# Substitutions in a minibinder against a DUF7674 domain-containing protein

The target is a DUF7674 domain-containing protein from Bacillales.

Target sequence: MMNLIYKNIVQEMLKIIPQLLPFYEKELEDLWIKEGEIPPHVAFGNILNPFLMNQLQKQQLTIEDEQLLVRIFIFLENMALSNDVEIRNVVCVTVMARIGDDINVLKNALKYVGNETRRLSREVETLYGRKVNLNILQ

Starting binder sequence: MSPAIKRLKMNLDDILNYLELKGEDPELAEKAREVIEAMERGDDEKELIAGAIDVFKEFEEAPKR

Folding the sequences together gives this model.
Amino acid sequence: MMNLIYKNIVQEMLKIIPQLLPFYEKELEDLWIKEGEIPPHVAFGNILNPFLMNQLQKQQLTIEDEQLLVRIFIFLENMALSNDVEIRNVVCVTVMARIGDDINVLKNALKYVGNETRRLSREVETLYGRKVNLNILQ
Amino acid sequence: MSPAIKRLKMNLDDILNYLELKGEDPELAEKAREVIEAMERGDDEKELIAGAIDVFKEFEEAPKR
Repeated sequence: MMNLIYKNIVQEMLKIIPQLLPFYEKELEDLWIKEGEIPPHVAFGNILNPFLMNQLQKQQLTIEDEQLLVRIFIFLENMALSNDVEIRNVVCVTVMARIGDDINVLKNALKYVGNETRRLSREVETLYGRKVNLNILQ
Repeated sequence: MSPAIKRLKMNLDDILNYLELKGEDPELAEKAREVIEAMERGDDEKELIAGAIDVFKEFEEAPKR
């Protein structure tokens, strides 16, 4: 967990969130990938994001679901703290940009986001000109 | 449009929006736009997937070369 490497970030996601493995395997089949791996922006965008959006829209979560969200956002914070701009871009451009598409999901995510993840969220919201989102991200 | 193409298109839309607002890689933005248009036309699914993956691979390479 200490040093994330871009080429391994998808394997790291699956280690931390093993519940995603069946979705990853289905995506490999759907994308006709026989060798190699799904690119990080695709894996986070097609596998992690739908899970996150679904969970963050719920009014009530079980304790287990909440603990999983905490683990996910700790992982995203470790990515946001990376010296590798390509790792930070996955958090900024793919994960937090999608969460920001729905202000209620973004509000619910604030319970879990760490400081660097919040900063990247402000960065993409500034780029996209979403001022209402910026107000809740202060 | 298949569910796989819909998910890829959503991702490509995100990348295209970022590229257009940054303004730093117009050739990649045009490539992304062409793949999205081909998805909307209903072109061959394997070709659409390969094209989309090429865009993502180019995006993850250093665009400031």

All structures and effects described here come from computational prediction, and none has been measured.

## N11S

In the starting design, binder residue N11 on helix 1 lies against target G45 and hydrogen-bonds to target N46. Replacing it with serine has a negative predicted effect. S11 keeps the hydrogen bond but no longer reaches G45, and a new contact between binder I15 and target H41 does not compensate. The shorter side chain probably leaves a gap over the glycine.

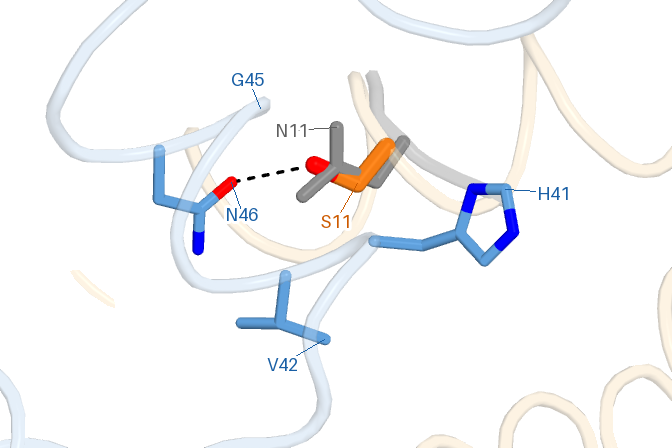
N11S near target H41, V42, G45 and N46, with the old side chain in gray, the new one in orange and target residues in blue. These views use one predicted model apiece and draw its polar contacts as dashes; the text goes by what most predictions agree on, which may be fewer bonds.

## Y18V

Y18V replaces a helix 1 tyrosine that rests on target V93 and L127. Predicted affinity is lower than for the starting design, which remains the running best. V18 touches both residues and target Y128, while binder F59 gains target V93 and binder I53 loses target I33. Valine may bury less surface than the ring, and it generally suits a helix less well.

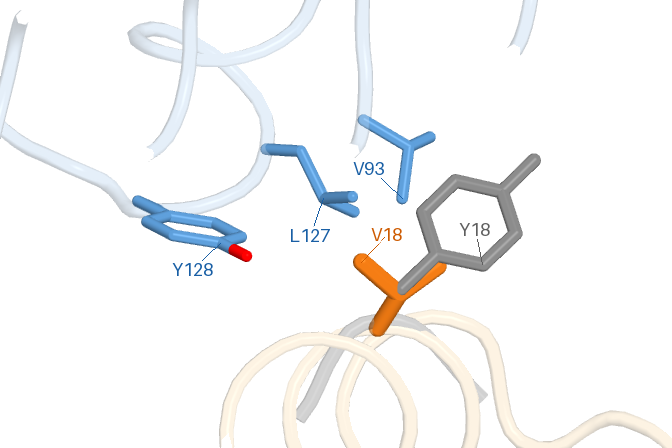
Y18V beside target V93, L127 and Y128.

## D14T/N17D

D14T/N17D alters two helix 1 residues: D14 forms a salt bridge with target R98 but sits near the like-charged target D101, and N17 only grazes target Y128. The pair is predicted to be advantageous and is carried forward. T14 makes a backbone hydrogen bond with Y128, and D17 lies against that tyrosine. Binder K57 gains target P39, while binder M10 loses a backbone hydrogen bond to R98. Closer engagement of Y128 may outweigh the lost salt bridge, although neither substitution can be credited alone.

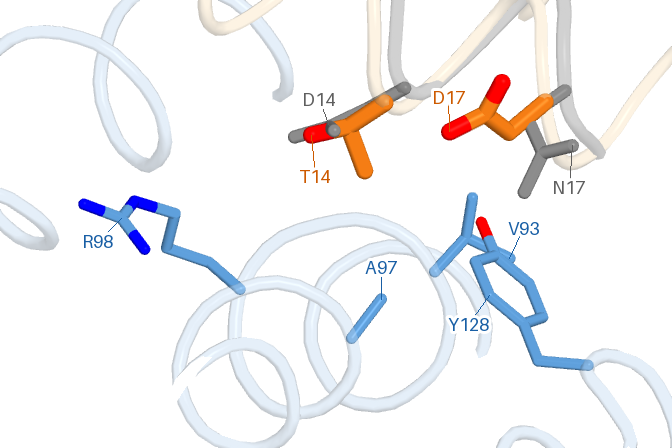
D14T/N17D with target V93, A97, R98 and Y128.

## A4V/R7P

Early in helix 1, A4 touches target D30, while R7 forms salt bridges with target E27 and D30 and contacts target N46. Substituting both, as A4V/R7P, is computed to be strongly unfavorable. V4 still meets D30, but P7 has no salt bridges and hardly reaches N46, and binder N11 loses target G45. Lost charge pairing and proline's disruption of the helix are plausible causes, though a contribution from V4 is not excluded.

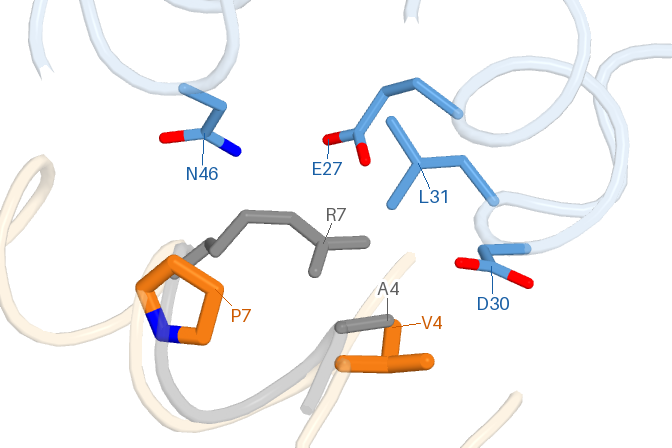
A4V/R7P with target E27, D30, L31 and N46.

## N11Y

In the running best, binder N11 sits against target G45 and hydrogen-bonds to target N46 and the backbone of target H41. With N11Y, predicted affinity is much lower, and the binder cannot be placed reliably. The ring is probably too large for this close approach. Together with N11S, this suggests a site matched to the size and polarity of asparagine.

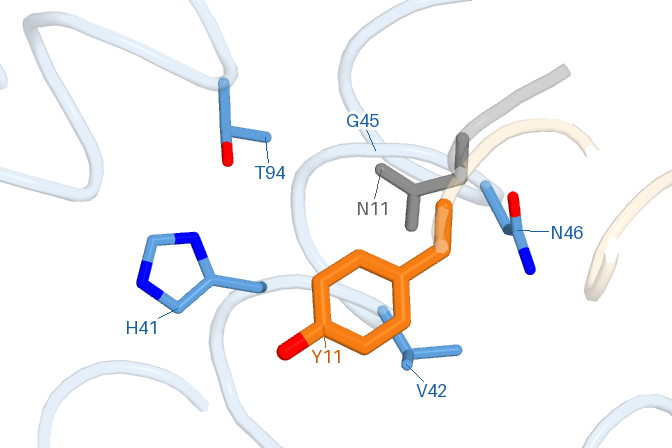
N11Y with target H41, V42, G45, N46 and T94.

## N11S/K46A

This design combines N11S, at the asparagine that contacts target H41, G45 and N46, with K46A, at a helix 3 lysine lying against target W32. The predicted effect is strongly negative. S11 retains only the bond to N46, while A46 still touches W32. Binder T14 trades target Y128 for V93 and R98, and binder M10 and K57 lose their target contacts. Serine was already unfavorable alone, and alanine may add to the cost by covering less of W32.

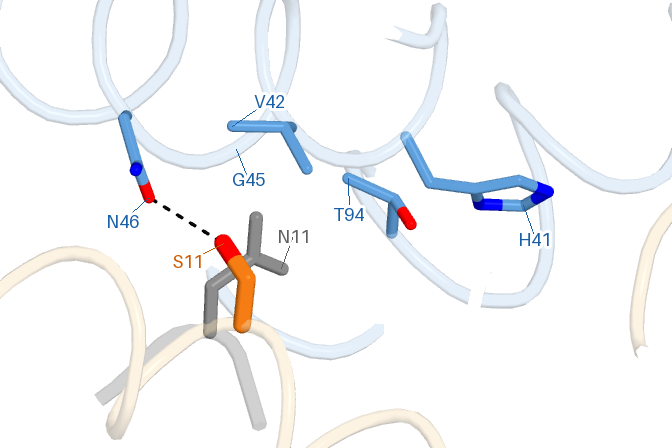
The N11S substitution of this pair, with target H41, V42, G45, N46 and T94.

## L21F

Binder L21, further along helix 1, contacts target L127 and Y128. Phenylalanine at this position is computed to be favorable, so L21F joins D14T/N17D in the running best. F21 has the same two partners, and binder T14 loses its backbone hydrogen bond with Y128. The larger aromatic side chain may cover this nonpolar patch more fully.

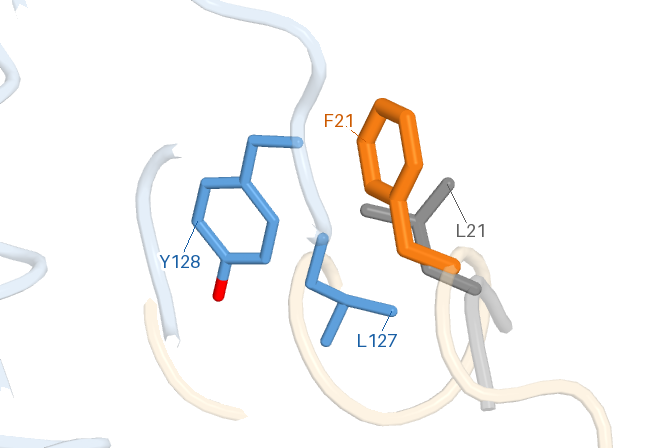
L21F against target L127 and Y128.

## M10Q/Y18V

M10Q/Y18V changes two helix 1 residues. M10 lies along target R98, and Y18 contacts target V93 and L127 and now makes a backbone hydrogen bond with target Y128. The combination is predicted to be severely damaging and yields no dependable binding geometry. Y18V was unfavorable earlier, and a more polar residue at position 10 may compound that, but their shares cannot be separated.

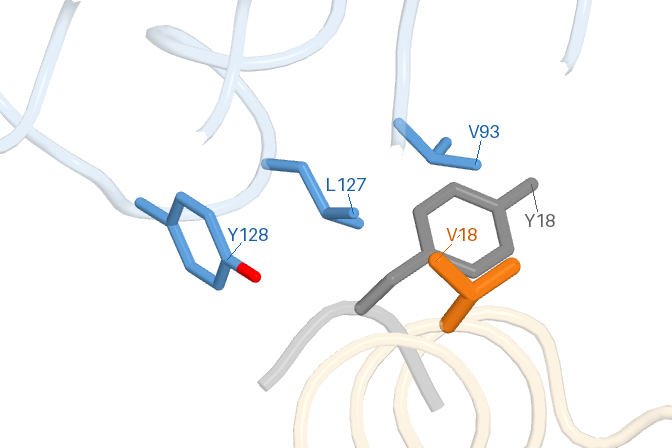
The Y18V substitution of this pair, with target V93, L127 and Y128.

## K46E

K46E reverses the charge of the helix 3 residue that rests on target W32. Predicted affinity is far lower. E46 still touches W32, but binder N11 loses its contacts with target H41 and G45, and binder Y18 loses its bond with target Y128. New contacts from binder L8 and T14 do not offset this. Lysine's long chain and positive charge probably suit the tryptophan ring better than a carboxylate does.

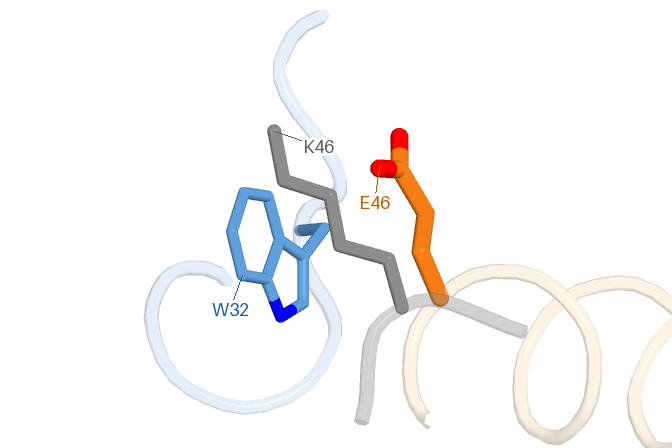
K46E beside target W32.

## L8A

L8A shortens a helix 1 leucine that contacts target L31. The substitution is computed to be highly unfavorable, and the binder's position becomes uncertain. Alanine probably leaves a cavity where leucine fills a hydrophobic part of the interface.

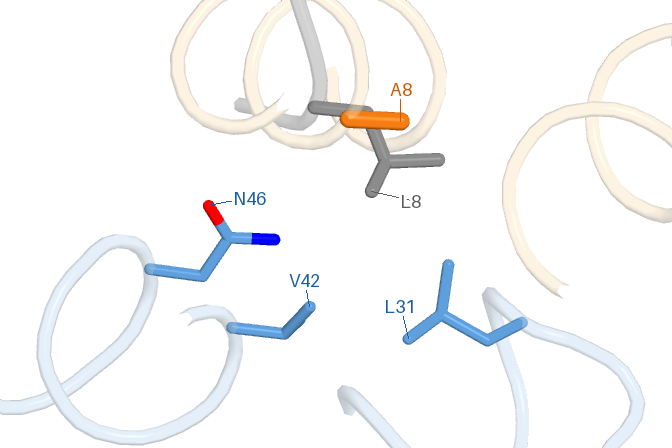
L8A with target L31, V42 and N46.

## K46Q

K46Q puts a neutral amide in place of the binder lysine on target W32. Its predicted effect is strongly negative, with no reliable model of the complex. Because glutamine is uncharged, the K46E result is unlikely to reflect only the added negative charge. Loss of the lysine itself appears to matter.

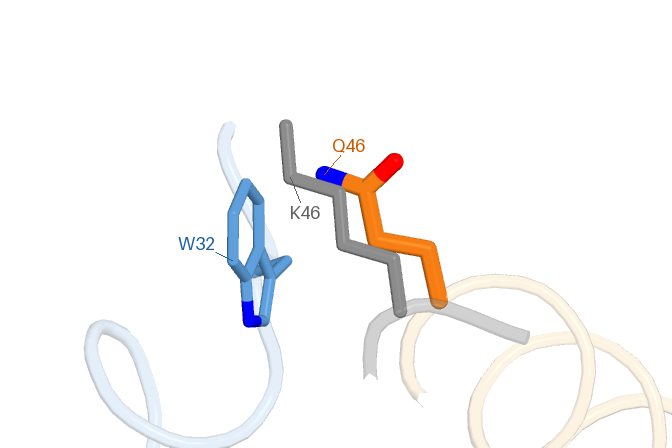
K46Q beside target W32.

## P63L

Binder P63, near the end of helix 3, has no consistent contact with the target. P63L gives higher predicted affinity and enters the running best. L63 lies against target E86 and N89. Binder T14, K22 and F59 gain contacts with target V93, L127 and N89, respectively, while binder K57 loses target P39. Leucine probably extends the interface, and removing proline may also steady the helix end.

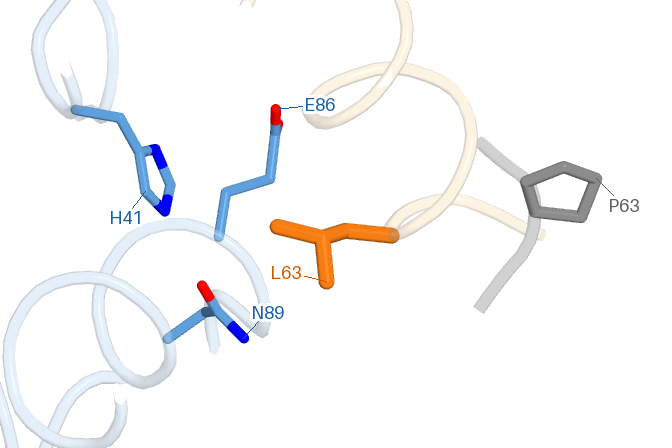
P63L with target H41, E86 and N89, the previous binder superimposed on the new pose.

## K22L

K22L replaces the helix 1 lysine that now touches target L127. It is predicted to be tolerated, with essentially no change, and the running best keeps K22. L22 makes the same contact, suggesting that either aliphatic chain can serve here.

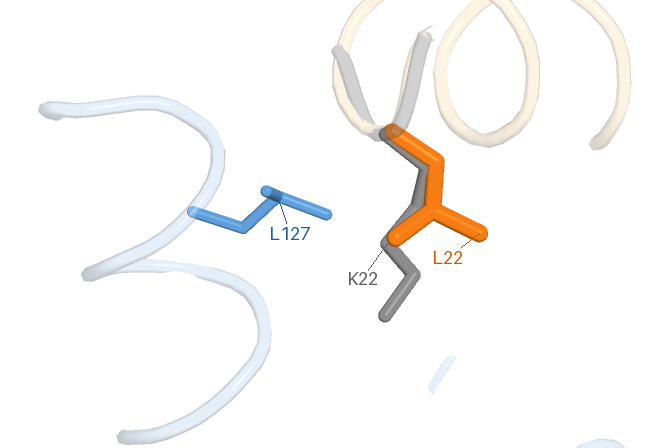
K22L beside target L127.

## R7S

R7S replaces the binder arginine that pairs with target E27 and D30 and touches target N46. The design is predicted to be severely damaging, and no trustworthy pose emerges. As this substitution introduces no proline and leaves binder A4 intact, it supports a need for arginine's reach and charge at the acidic patch.

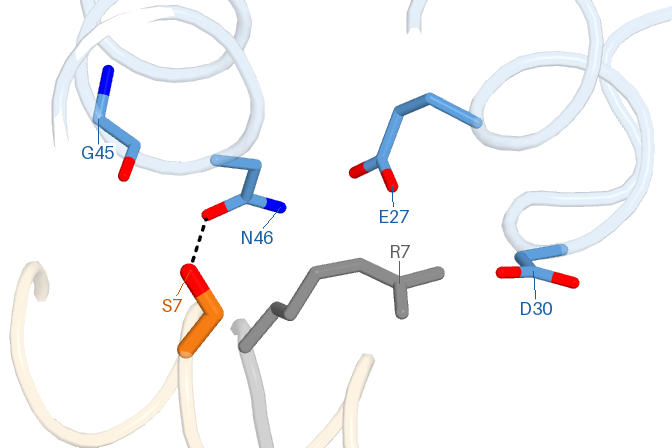
R7S with target E27, D30, G45 and N46.

## K46W/F56Y

On helix 3, K46 contacts target W32, and F56 rests on target H41 and V42. With K46W/F56Y, predicted affinity is much lower and the binding geometry is unresolved. Loss of the lysine could be sufficient, given the other substitutions at position 46, so the effect of the added hydroxyl at position 56 is unknown.

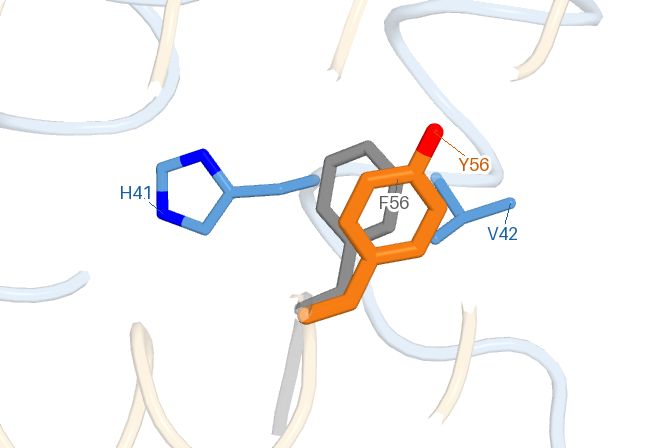
The F56Y substitution of this pair, with target H41 and V42.

## F21L/I53F

F21L/I53F restores leucine at the helix 1 position facing target L127 and Y128, and enlarges a helix 3 isoleucine that only brushes target I33 and P39. The predicted effect is negative. L21 keeps both partners, and F53 reaches target L31, I33, P39 and V42. Binder T14 also regains its bond with Y128, and binder D17 is no longer close to target D101. These contacts do not explain the decline. Undoing the favorable L21F may account for it, but I53F is not tested alone.

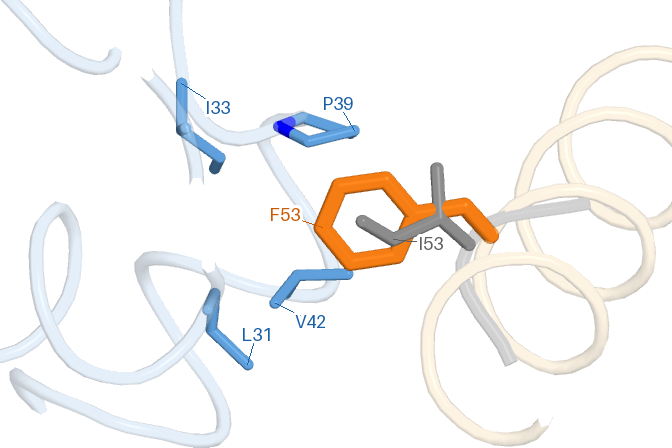
The I53F substitution of this pair, with target L31, I33, P39 and V42.

## D14T/N17D/L21F/P63L

The best design overall carries D14T/N17D/L21F/P63L. Its predicted affinity is much higher than that of the starting design, and its interface is modelled with confidence.

Final binder sequence: MSPAIKRLKMNLDTILDYLEFKGEDPELAEKAREVIEAMERGDDEKELIAGAIDVFKEFEEALKR

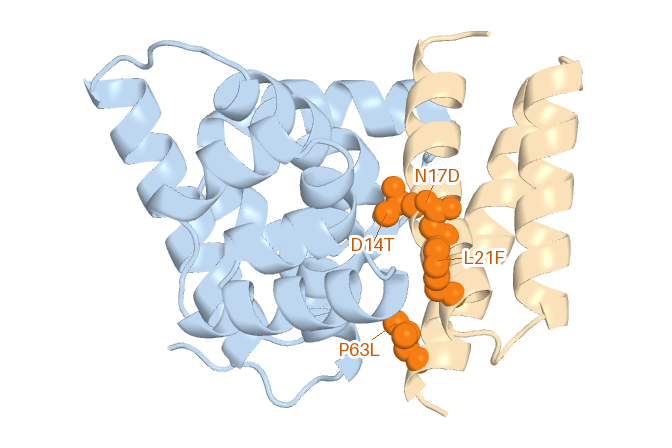
The final complex, with the target in pale blue, the binder in pale orange and the side chains of D14T/N17D/L21F/P63L as orange spheres.

The predictions favor a binder that engages this target through helices 1 and 3. On helix 1, they call for a long, positive side chain at position 7 facing target E27 and D30, leucine at 8 against target L31, and asparagine at 11 beside target H41, G45 and N46. Aromatic residues at 18 and 21 suit the patch formed by target V93, L127 and Y128. Binder T14 and D17 are favored as a pair, and position 22 accepts lysine or leucine.

On helix 3, the predictions favor lysine at 46 against target W32 and leucine at 63 against target E86 and N89. Binder I49, F56, F59 and E60 also line the interface, though their individual importance is untested. The changes to avoid, according to the predictions, are replacing R7 or K46, shortening L8 or Y18, and exchanging N11 for a smaller or much bulkier side chain.